The binder covers a patch of the low molecular weight phosphotyrosine protein phosphatase from Diptera that is made mostly of loops, with aromatic side chains lying among polar and charged ones. The binder is a 72-residue miniprotein that meets this surface with two helices. All structures and binding effects described here are computed predictions, and none has been measured.

Target sequence: MKILFVCIGNSCRSPMAEAVLKDALAREQLDWTVDSAAIATWNVGRSPEPRCLAVLRENGLDSDHVGRQIREEDFRQFDYIFGMDEGNIRDLRELAPEDCSARIELLGDYRMKELDKIIFDPYFETGIHGFRRCYDQIVICCRNFIQQKRSG

Starting binder: RRRRRRRLVREKIRLMRRHMRDHGWSFVLDYEFVDDDDDFVVTVTEPDDDPAFWDFLRYFLRRLRERLREIV

In silico complex, binder last:
């Protein structure tokens, strides 16, 4: 399987999700392709936001991702394209070509039922707390996604 | 209530300016509260030439206004 995570900037939520899913796949010995991209351009060529990296490192993970904008061929090459919030989903559906073969879904649809399905953009909050919350949400969603695809 | 909303605006505009400077953009940005302080207006007099400057600014301001609506 080929999985693409997308958020507005590809600096916070989507590279975090990429790193989390890569680690979970390695633990399950699954040979899936994982990448991430942005809707917008303002972080193209940049490393993930320092607070994103800090939260990953707190959990024994890291990322060497370089920010990139989503491309038209991504919609043909990936099996799943995950947005973090409803704005991401709207933007992805507007960008998708007529021959899009990827499933465009909200990552939070794989949450535990009592939890929020939206992975809110933490970039504009002060401190690291918002990033830790996103990390916890992403871990749960990635685990549930893997479990659903393996059993079903 | 008015005080909390104004404080949030001041804090988030300060944060916005910092993030915009971190992107290397050059700009002059001011803001002021309107009427009974239920809204605010942002003025940019020297915007950066990078089109991403405007995309970022619009996104940030939309998010700030969404946050203000959550404060009843």
């Amino acid at each position: 399987m080929k999985i693409l995570f997308v958020c507005i900037g590809n600096s916070c939520r989507s590279p975090m999700a990429e790193a989390v899913l890569k680690d979970a796949l390695a633990r399950e010995q699954l040979d899936w392709t994982v990448d991430s991209a942005a809707i917008a351009t303002w972080n193209v060529g940049r490393s993930p936001e320092p607070r994103c990296l800090a939260v990953l490192r707190e959990n024994g993970l890291d990322s060497d991702h370089v920010g990139r904008q989503i491309r038209e061929e991504d919609f043909r090459q990936f099996d799943y394209i995950f947005g973090m919030d409803e704005g991401n989903i709207r933007d992805l559906r507007e960008l998708a070509p007529e021959d899009c073969s990827a499933r465009i879904e909200l990552l939070g649809d794989y949450r535990m039922k009592e939890l929020d399905k939206i992975i809110f953009d933490p970039y504009f909050e002060t401190g690291i707390h918002g990033f830790r919350r996103c990390y916890d949400q992403i871990v749960i969603c990635c685990r549930n996604f893997i479990q659903q695809k393996r059993s079903g | 209530r008015r005080r909390r909303r104004r404080r949030l605006v001041r804090e988030k505009i300060r944060l916005m300016r910092r993030h915009m400077r971190d992107h290397g953009w050059s700009f002059v940005l001011d803001y002021e509260f309107v009427d009974d302080d239920d809204d605010f207006v942002v003025t940019v007099t020297e915007p950066d030439d990078d089109p991403a400057f405007w995309d970022f600014l619009r996104y940030f301001l939309r998010r700030l206004r969404e946050r203000l609506r959550e404060i009843v």

At the start, the binder's first helix lays Lys12, Leu15 and His19 along target Tyr123, Phe124 and Glu125, while its His23 reaches target Trp42, Asn43 and Arg46. On the second helix, Phe56 and Tyr59 span target Trp42 and Phe124. Each design is made from the current lead, the best design so far, which at first is the starting binder.

Relative to the current lead, the design with Leu15Gln, Phe56Val and Arg63Met is predicted to bind worse. In the lead, binder Leu15 rests on target Phe124, binder Phe56 touches target Trp42, Tyr123 and Phe124, and binder Arg63 only grazes the surface. The variant cannot be placed reliably on the target. A polar glutamine and a small valine may cover the aromatic patch poorly, but the three swaps cannot be judged separately, and none is kept.

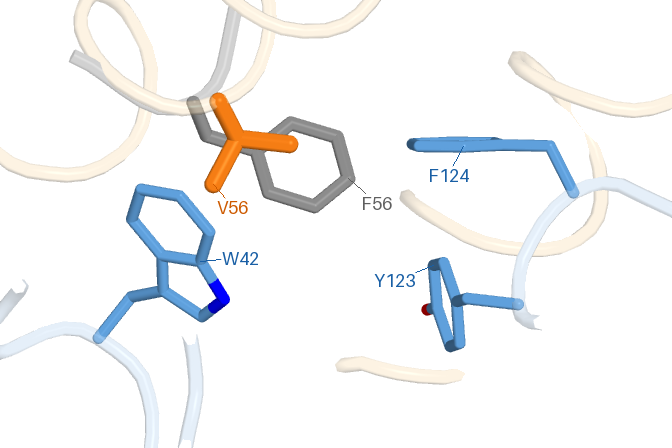
Binder swap Phe56Val beside target Trp42, Tyr123 and Phe124, with the old side chain in gray, the new one in orange and target residues in blue. The close-ups each come from a single predicted structure, whose polar contacts are dashed; the text counts only contacts that most of the models share.

Predicted binding strength for the Leu15Val, Ala52Asp and Phe56Met design is higher than for the current lead. Binder Ala52 touches only target Trp42, whereas aspartate also lies against target Thr41 and hydrogen bonds to it. Binder Val15 and Met56 keep the aromatic partners of the residues they replace. Elsewhere, binder Met16 and His19 gain contact with target Phe124, though some first-helix hydrogen bonds disappear. The new polar contact may help, but the credit belongs to the set, and all three swaps carry forward.

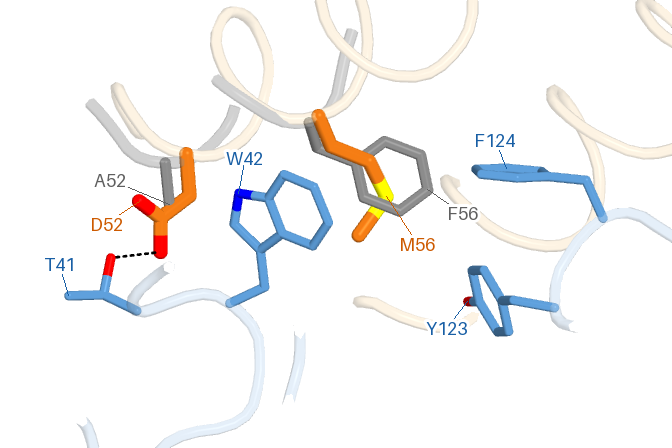
Binder swaps Phe56Met and Ala52Asp with target Thr41, Trp42, Tyr123 and Phe124.

Introducing Tyr59Ile into the binder sharply lowers its predicted affinity. The tyrosine ring sits against target Ile8, Trp42 and Phe124, and the residue hydrogen bonds to target Asp121. No dependable bound structure emerges with isoleucine, which presumably lacks both the reach and the polar tip for this job. Tyrosine stays.

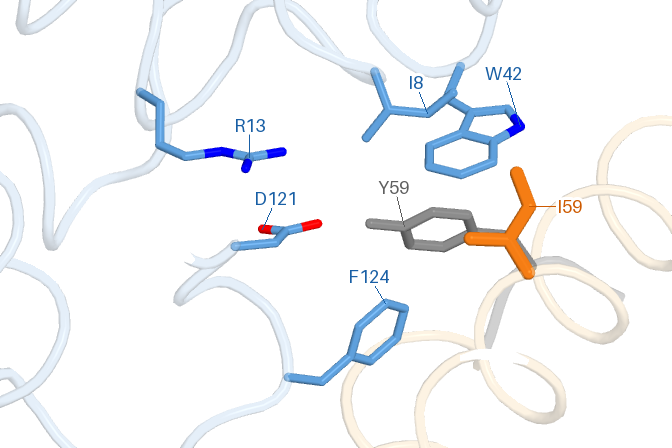
Binder swap Tyr59Ile among target Ile8, Arg13, Trp42, Asp121 and Phe124.

In the model, the Asp55Trp and Phe60Leu design binds far less strongly than the current lead. Binder Asp55, on the second helix, hydrogen bonds to target Trp42; tryptophan gives up that bond and spreads onto target Ile39 and Ala40. Binder Leu60 scarcely reaches target Phe124, where the phenylalanine rests, and binder Met56 loses target Tyr123 and Phe124. Added bulk at one end of the patch apparently fails to make up for looser packing at the other.

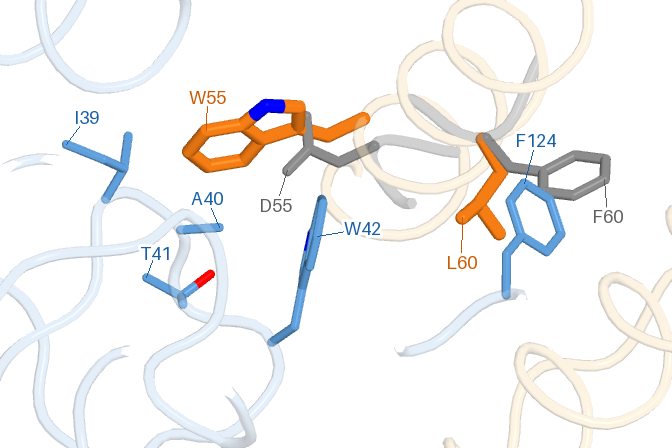
Binder swaps Asp55Trp and Phe60Leu with target Ile39, Ala40, Trp42 and Phe124.

Compared with the current lead, Asp52Glu is expected to bind worse. Glutamate keeps the hydrogen bond to target Thr41 and the contact with target Trp42. However, hydrogen bonds from binder His23 to target Asn43 and from binder Asp55 to target Trp42 vanish, while His23 gains one to the Trp42 backbone. The charge is unchanged, so the extra length may be unsettling the nearby polar contacts.

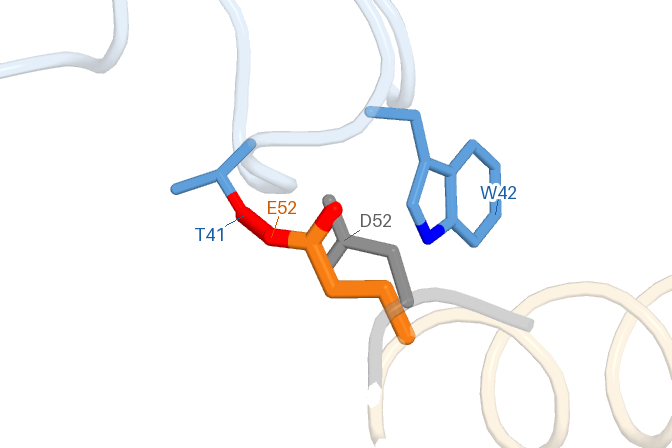
Binder swap Asp52Glu next to target Thr41 and Trp42.

Computed binding strength for the Met16Ile design is lower than for the current lead. Either side chain reaches target Phe124 from the first helix, but with isoleucine, binder Met56 and Tyr59 lose that ring and binder His23 loses its bond to target Asn43. Isoleucine branches close to the backbone, which may change how the helices settle around Phe124.

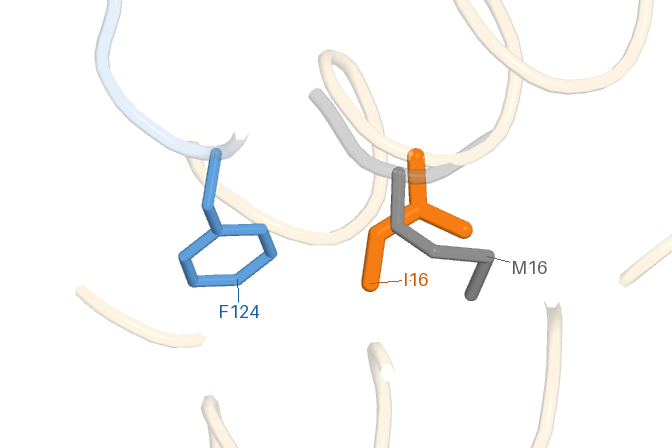
Binder swap Met16Ile beside target Phe124.

Putting Glu11Asp, Asp22Thr and Phe60Ile into the binder lowers its modelled affinity. Binder position 11 loses a faint touch on target Thr126, while position 22 goes from brushing target Arg46 to bonding with it through the binder backbone. Binder Ile60 still meets target Phe124, but binder Met16 leaves that ring and binder Met56 leaves target Tyr123. Poorer coverage of the aromatics could explain the result, although no single swap can be blamed.

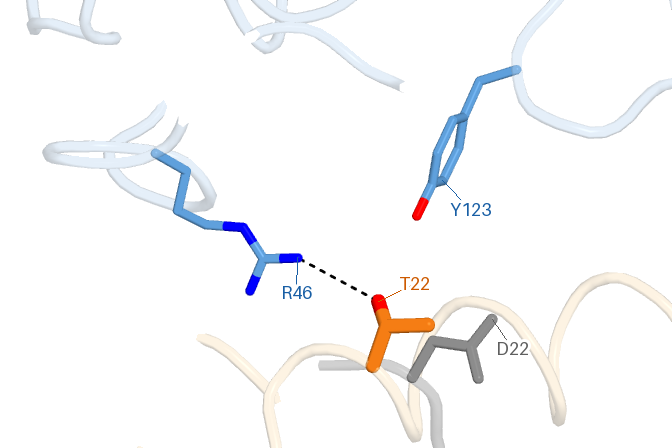
Binder swap Asp22Thr with target Arg46 and Tyr123.

The prediction is that the Met56Arg and Tyr59Thr design binds far less strongly than the current lead. Between them, the original residues cover target Ile8, Trp42, Tyr123 and Phe124 and bond to target Asp121. The variant's placement is too uncertain to read contacts from. Bringing a charge into the aromatic cluster while removing the tyrosine ring plausibly disrupts the center of the interface.

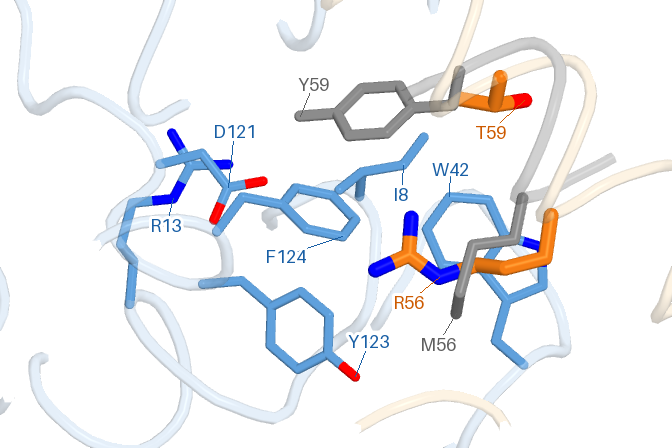
Binder swaps Tyr59Thr and Met56Arg among target Ile8, Trp42, Asp121, Tyr123 and Phe124.

Relative to the current lead, Tyr59Asn with Arg67Tyr is predicted to bind much worse. The swaps remove the ring that bridges target Trp42 and Phe124 and the positive charge that pairs with target Glu125, and the model finds no trustworthy arrangement. Asparagine can form hydrogen bonds but is probably too short to stand in for tyrosine. The share due to binder position 67 is unknown.

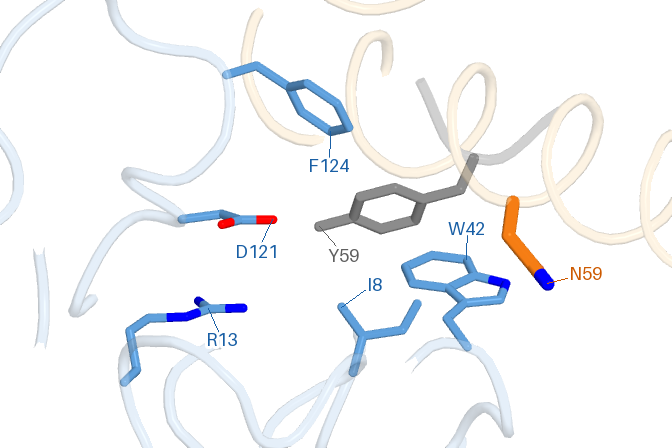
Binder swap Tyr59Asn among target Ile8, Arg13, Trp42, Asp121 and Phe124.

Modelled binding strength for the Phe60Leu and Arg67Leu design falls below that of the current lead. Both leucines touch target Phe124, and the salt bridge from binder Arg67 to target Glu125 is gone. Binder Lys12, Arg63 and Leu64 also gather on Phe124, while binder His19, Met56 and Tyr59 come off it. This suggests that how the ring is held matters more than simply surrounding it with hydrophobic groups.

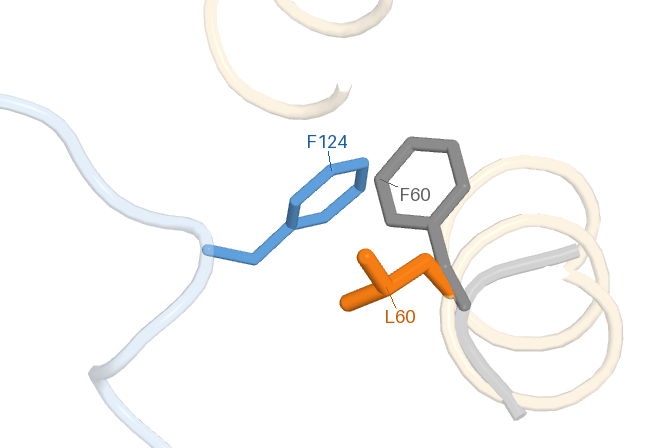
Binder swap Phe60Leu beside target Phe124.

Introducing Met16Leu raises the binder's predicted affinity. Leucine lies against target Phe124 as methionine does, and two hydrogen bonds from the starting design return: binder Lys12 to the backbone of target Phe124, and binder His19 to target Tyr123. Leucine branches farther from the backbone than isoleucine and is less flexible than methionine, so it may seat the first helix better than either. This design becomes the current lead.

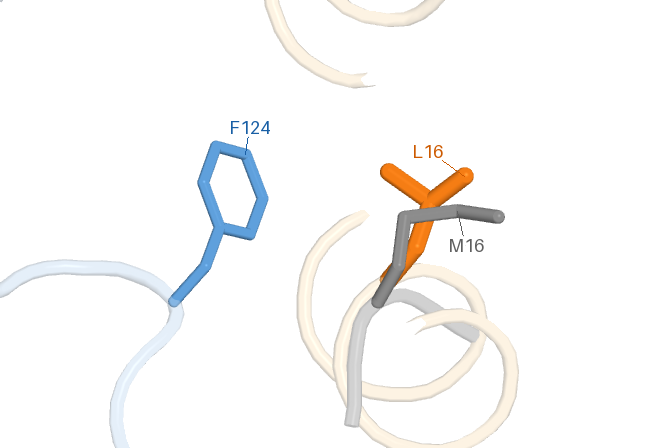
Binder swap Met16Leu beside target Phe124.

In the model, the Val15Ile, Met56Phe and Arg63Lys design binds less strongly than the current lead. Binder positions 15 and 56 keep their aromatic partners, but binder Leu16 loses target Phe124. Binder Arg63 forms a salt bridge with target Asp85 while lying near target Arg13; lysine hardly reaches Asp85. The larger hydrophobic residues may crowd out Leu16, though the three effects cannot be separated.

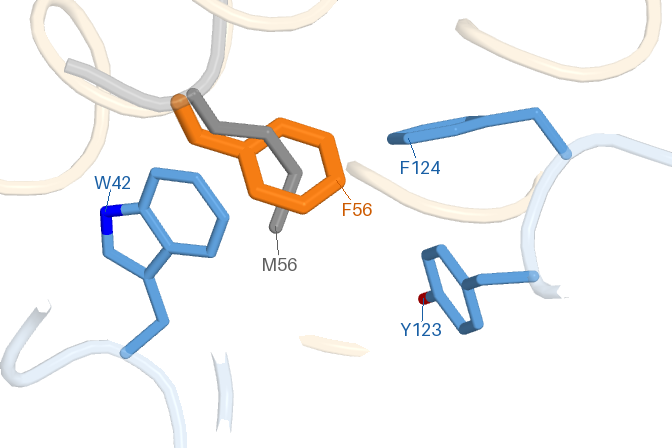
Binder swap Met56Phe with target Trp42, Tyr123 and Phe124.

Against the current lead, Arg63Thr is expected to bind better. This second-helix swap gives up the salt bridge to target Asp85 but also removes a positive charge from beside target Arg13. Threonine only brushes target Phe124, while binder Glu11 gains packing on target Thr126 and binder Lys12 on Phe124. A short, neutral side chain may relieve repulsion in a way that lysine cannot. Thr63 carries forward.

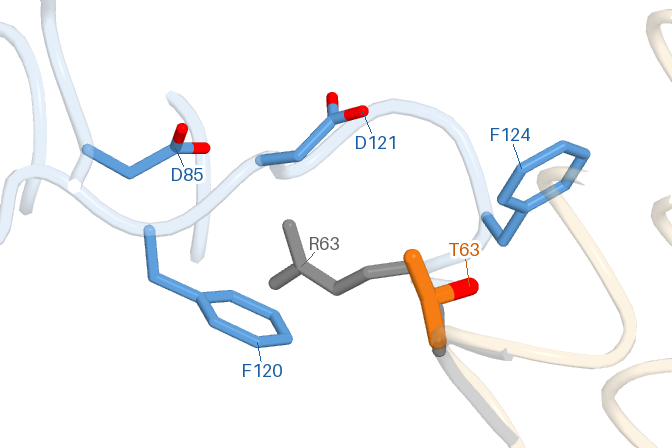
Binder swap Arg63Thr with target Asp85, Phe120, Asp121 and Phe124.

Predicted binding strength for the Met56Phe, Tyr59His and Arg67Glu design is far lower than for the current lead. Binder His59 keeps target Ile8 and Trp42 but loses target Phe124 and the bond to target Asp121. Binder Phe56 adds contact with Phe124, whereas binder Glu67 loses the arginine's hold on target Phe120 and Glu125. The drop resembles that of every other design lacking Tyr59, although the accompanying swaps may contribute.

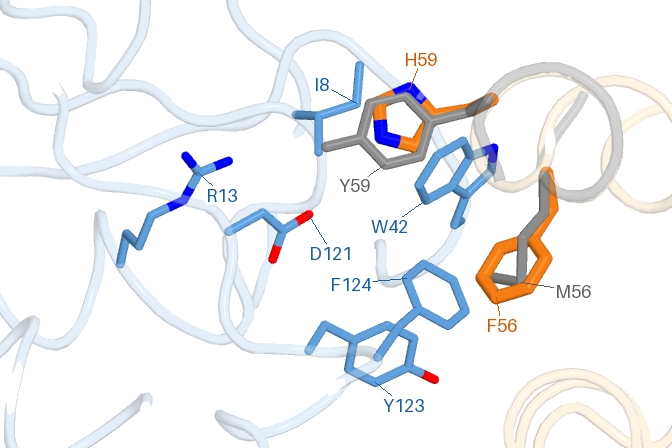
Binder swaps Tyr59His and Met56Phe among target Ile8, Trp42, Asp121, Tyr123 and Phe124.

Adding Val15Phe and Phe60Val to the binder greatly lowers its computed affinity. In the lead, these residues touch target Phe124 from different helices. Exchanging the large and small side chains leaves no reliable model of the complex. The overall composition is the same, so the fit probably depends on which helix supplies the bulk.

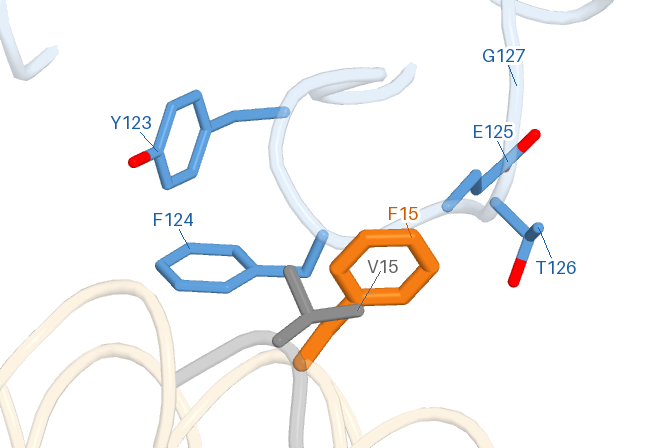
Binder swap Val15Phe along target Tyr123, Phe124, Glu125 and Thr126.

The prediction is that the Asp36Gly design binds about as strongly as the current lead. This position lies in a binder loop, and neither residue makes lasting contact with the target, which fits the lack of effect. The swap is not kept.

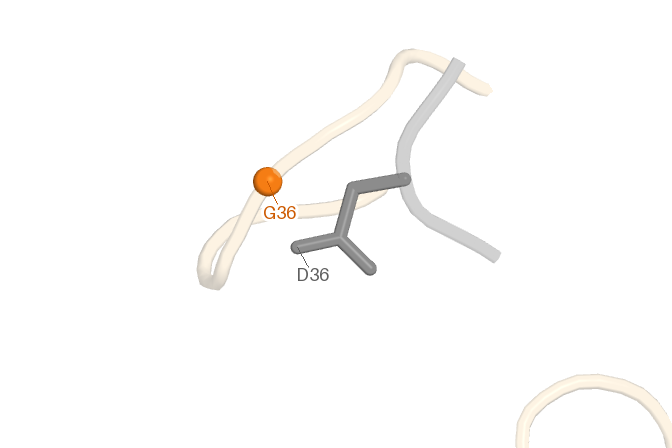
Binder swap Asp36Gly, with no target residue close enough to draw.

Relative to the current lead, Asp48Ser is predicted to bind about the same. This binder loop position has no stable target partner before or after the swap. Binder Glu11 loses its hydrogen bond and packing with target Thr126, apparently at little cost. The lead is unchanged.

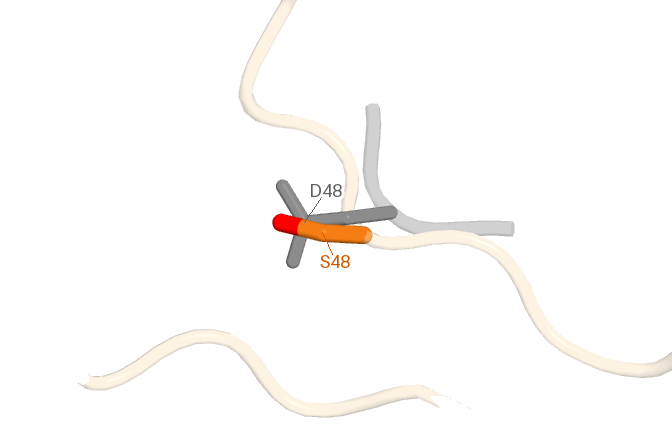
Binder swap Asp48Ser, with no target residue near enough to show.

Computed binding strength for the Asp48Ser and Arg67Glu design is higher than for the current lead. Since Asp48Ser alone is neutral, the gain probably comes from Arg67Glu, at least in this pairing. Its own contacts do not explain why: arginine lies on target Phe120 and pairs with target Glu125, whereas glutamate puts a like charge near Glu125. Elsewhere, binder Val15 replaces binder Glu11 on target Thr126, binder His19 reaches target Glu49, and binder Lys12 loses its bond to the target backbone. Both swaps carry forward.

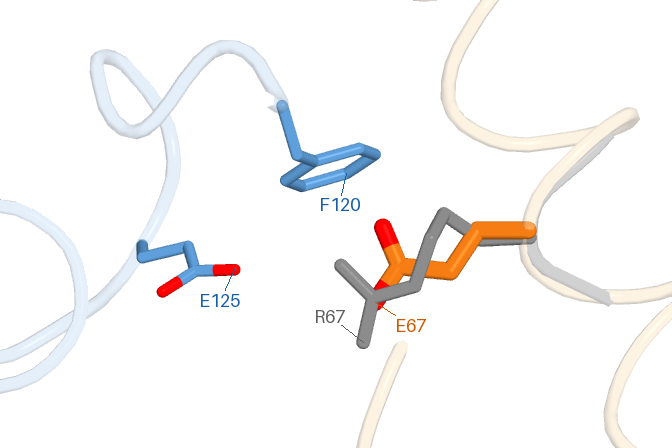
Binder swap Arg67Glu with target Phe120 and Glu125.

Introducing Phe60Arg into the binder sharply lowers its predicted affinity. Phenylalanine rests on target Phe124, while arginine instead touches target Tyr123 and forms a salt bridge with target Asp121. Binder Leu16 also shifts from Phe124 to Tyr123, and the recently gained contacts with target Thr126 and Glu49 disappear. The salt bridge seems a poor trade for hydrophobic packing around Phe124, and the swap is dropped.

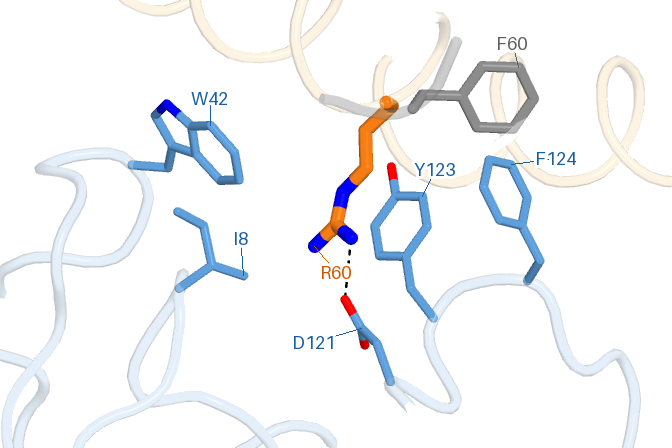
Binder swap Phe60Arg among target Ile8, Trp42, Asp121, Tyr123 and Phe124.

The best design overall carries Leu15Val, Met16Leu, Asp48Ser, Ala52Asp, Phe56Met, Arg63Thr and Arg67Glu. It is predicted to bind far better than the starting binder, and its interface is modelled with confidence.

Final binder: RRRRRRRLVREKIRVLRRHMRDHGWSFVLDYEFVDDDDDFVVTVTEPSDDPDFWDMLRYFLRTLREELREIV

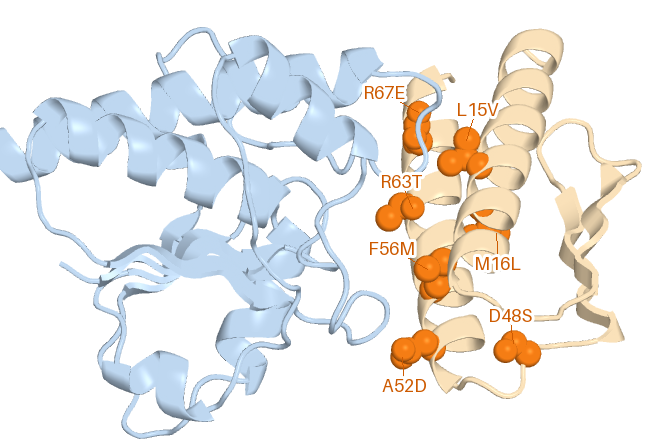
The final complex, with the target in pale blue, the binder in pale orange and the side chains that differ from the start as orange spheres.

The predictions favor a binder that fits closely around target Trp42, Tyr123 and Phe124. On the second helix, that means Tyr59 to bridge the rings and bond to target Asp121, with Phe60 against Phe124. Flexible Met56 and short, acidic Asp52 belong to a favorable set of binder swaps, along with Val15. On the first helix, leucine is preferred at position 16, while His19 and His23 supply hydrogen bonds to target Tyr123, Trp42 and Asn43. At the binder's edge, the predictions favor small, neutral Thr63 and, for unclear reasons, Glu67 alongside Ser48.

They argue most strongly against replacing binder Tyr59 or putting arginine at position 60, and every design without Phe60 fares worse. Even modest changes of length or branching at binder positions 52 and 16 can cost predicted affinity. On this surface, a salt bridge is a weaker guide to predicted binding than the fit around the target's aromatic rings.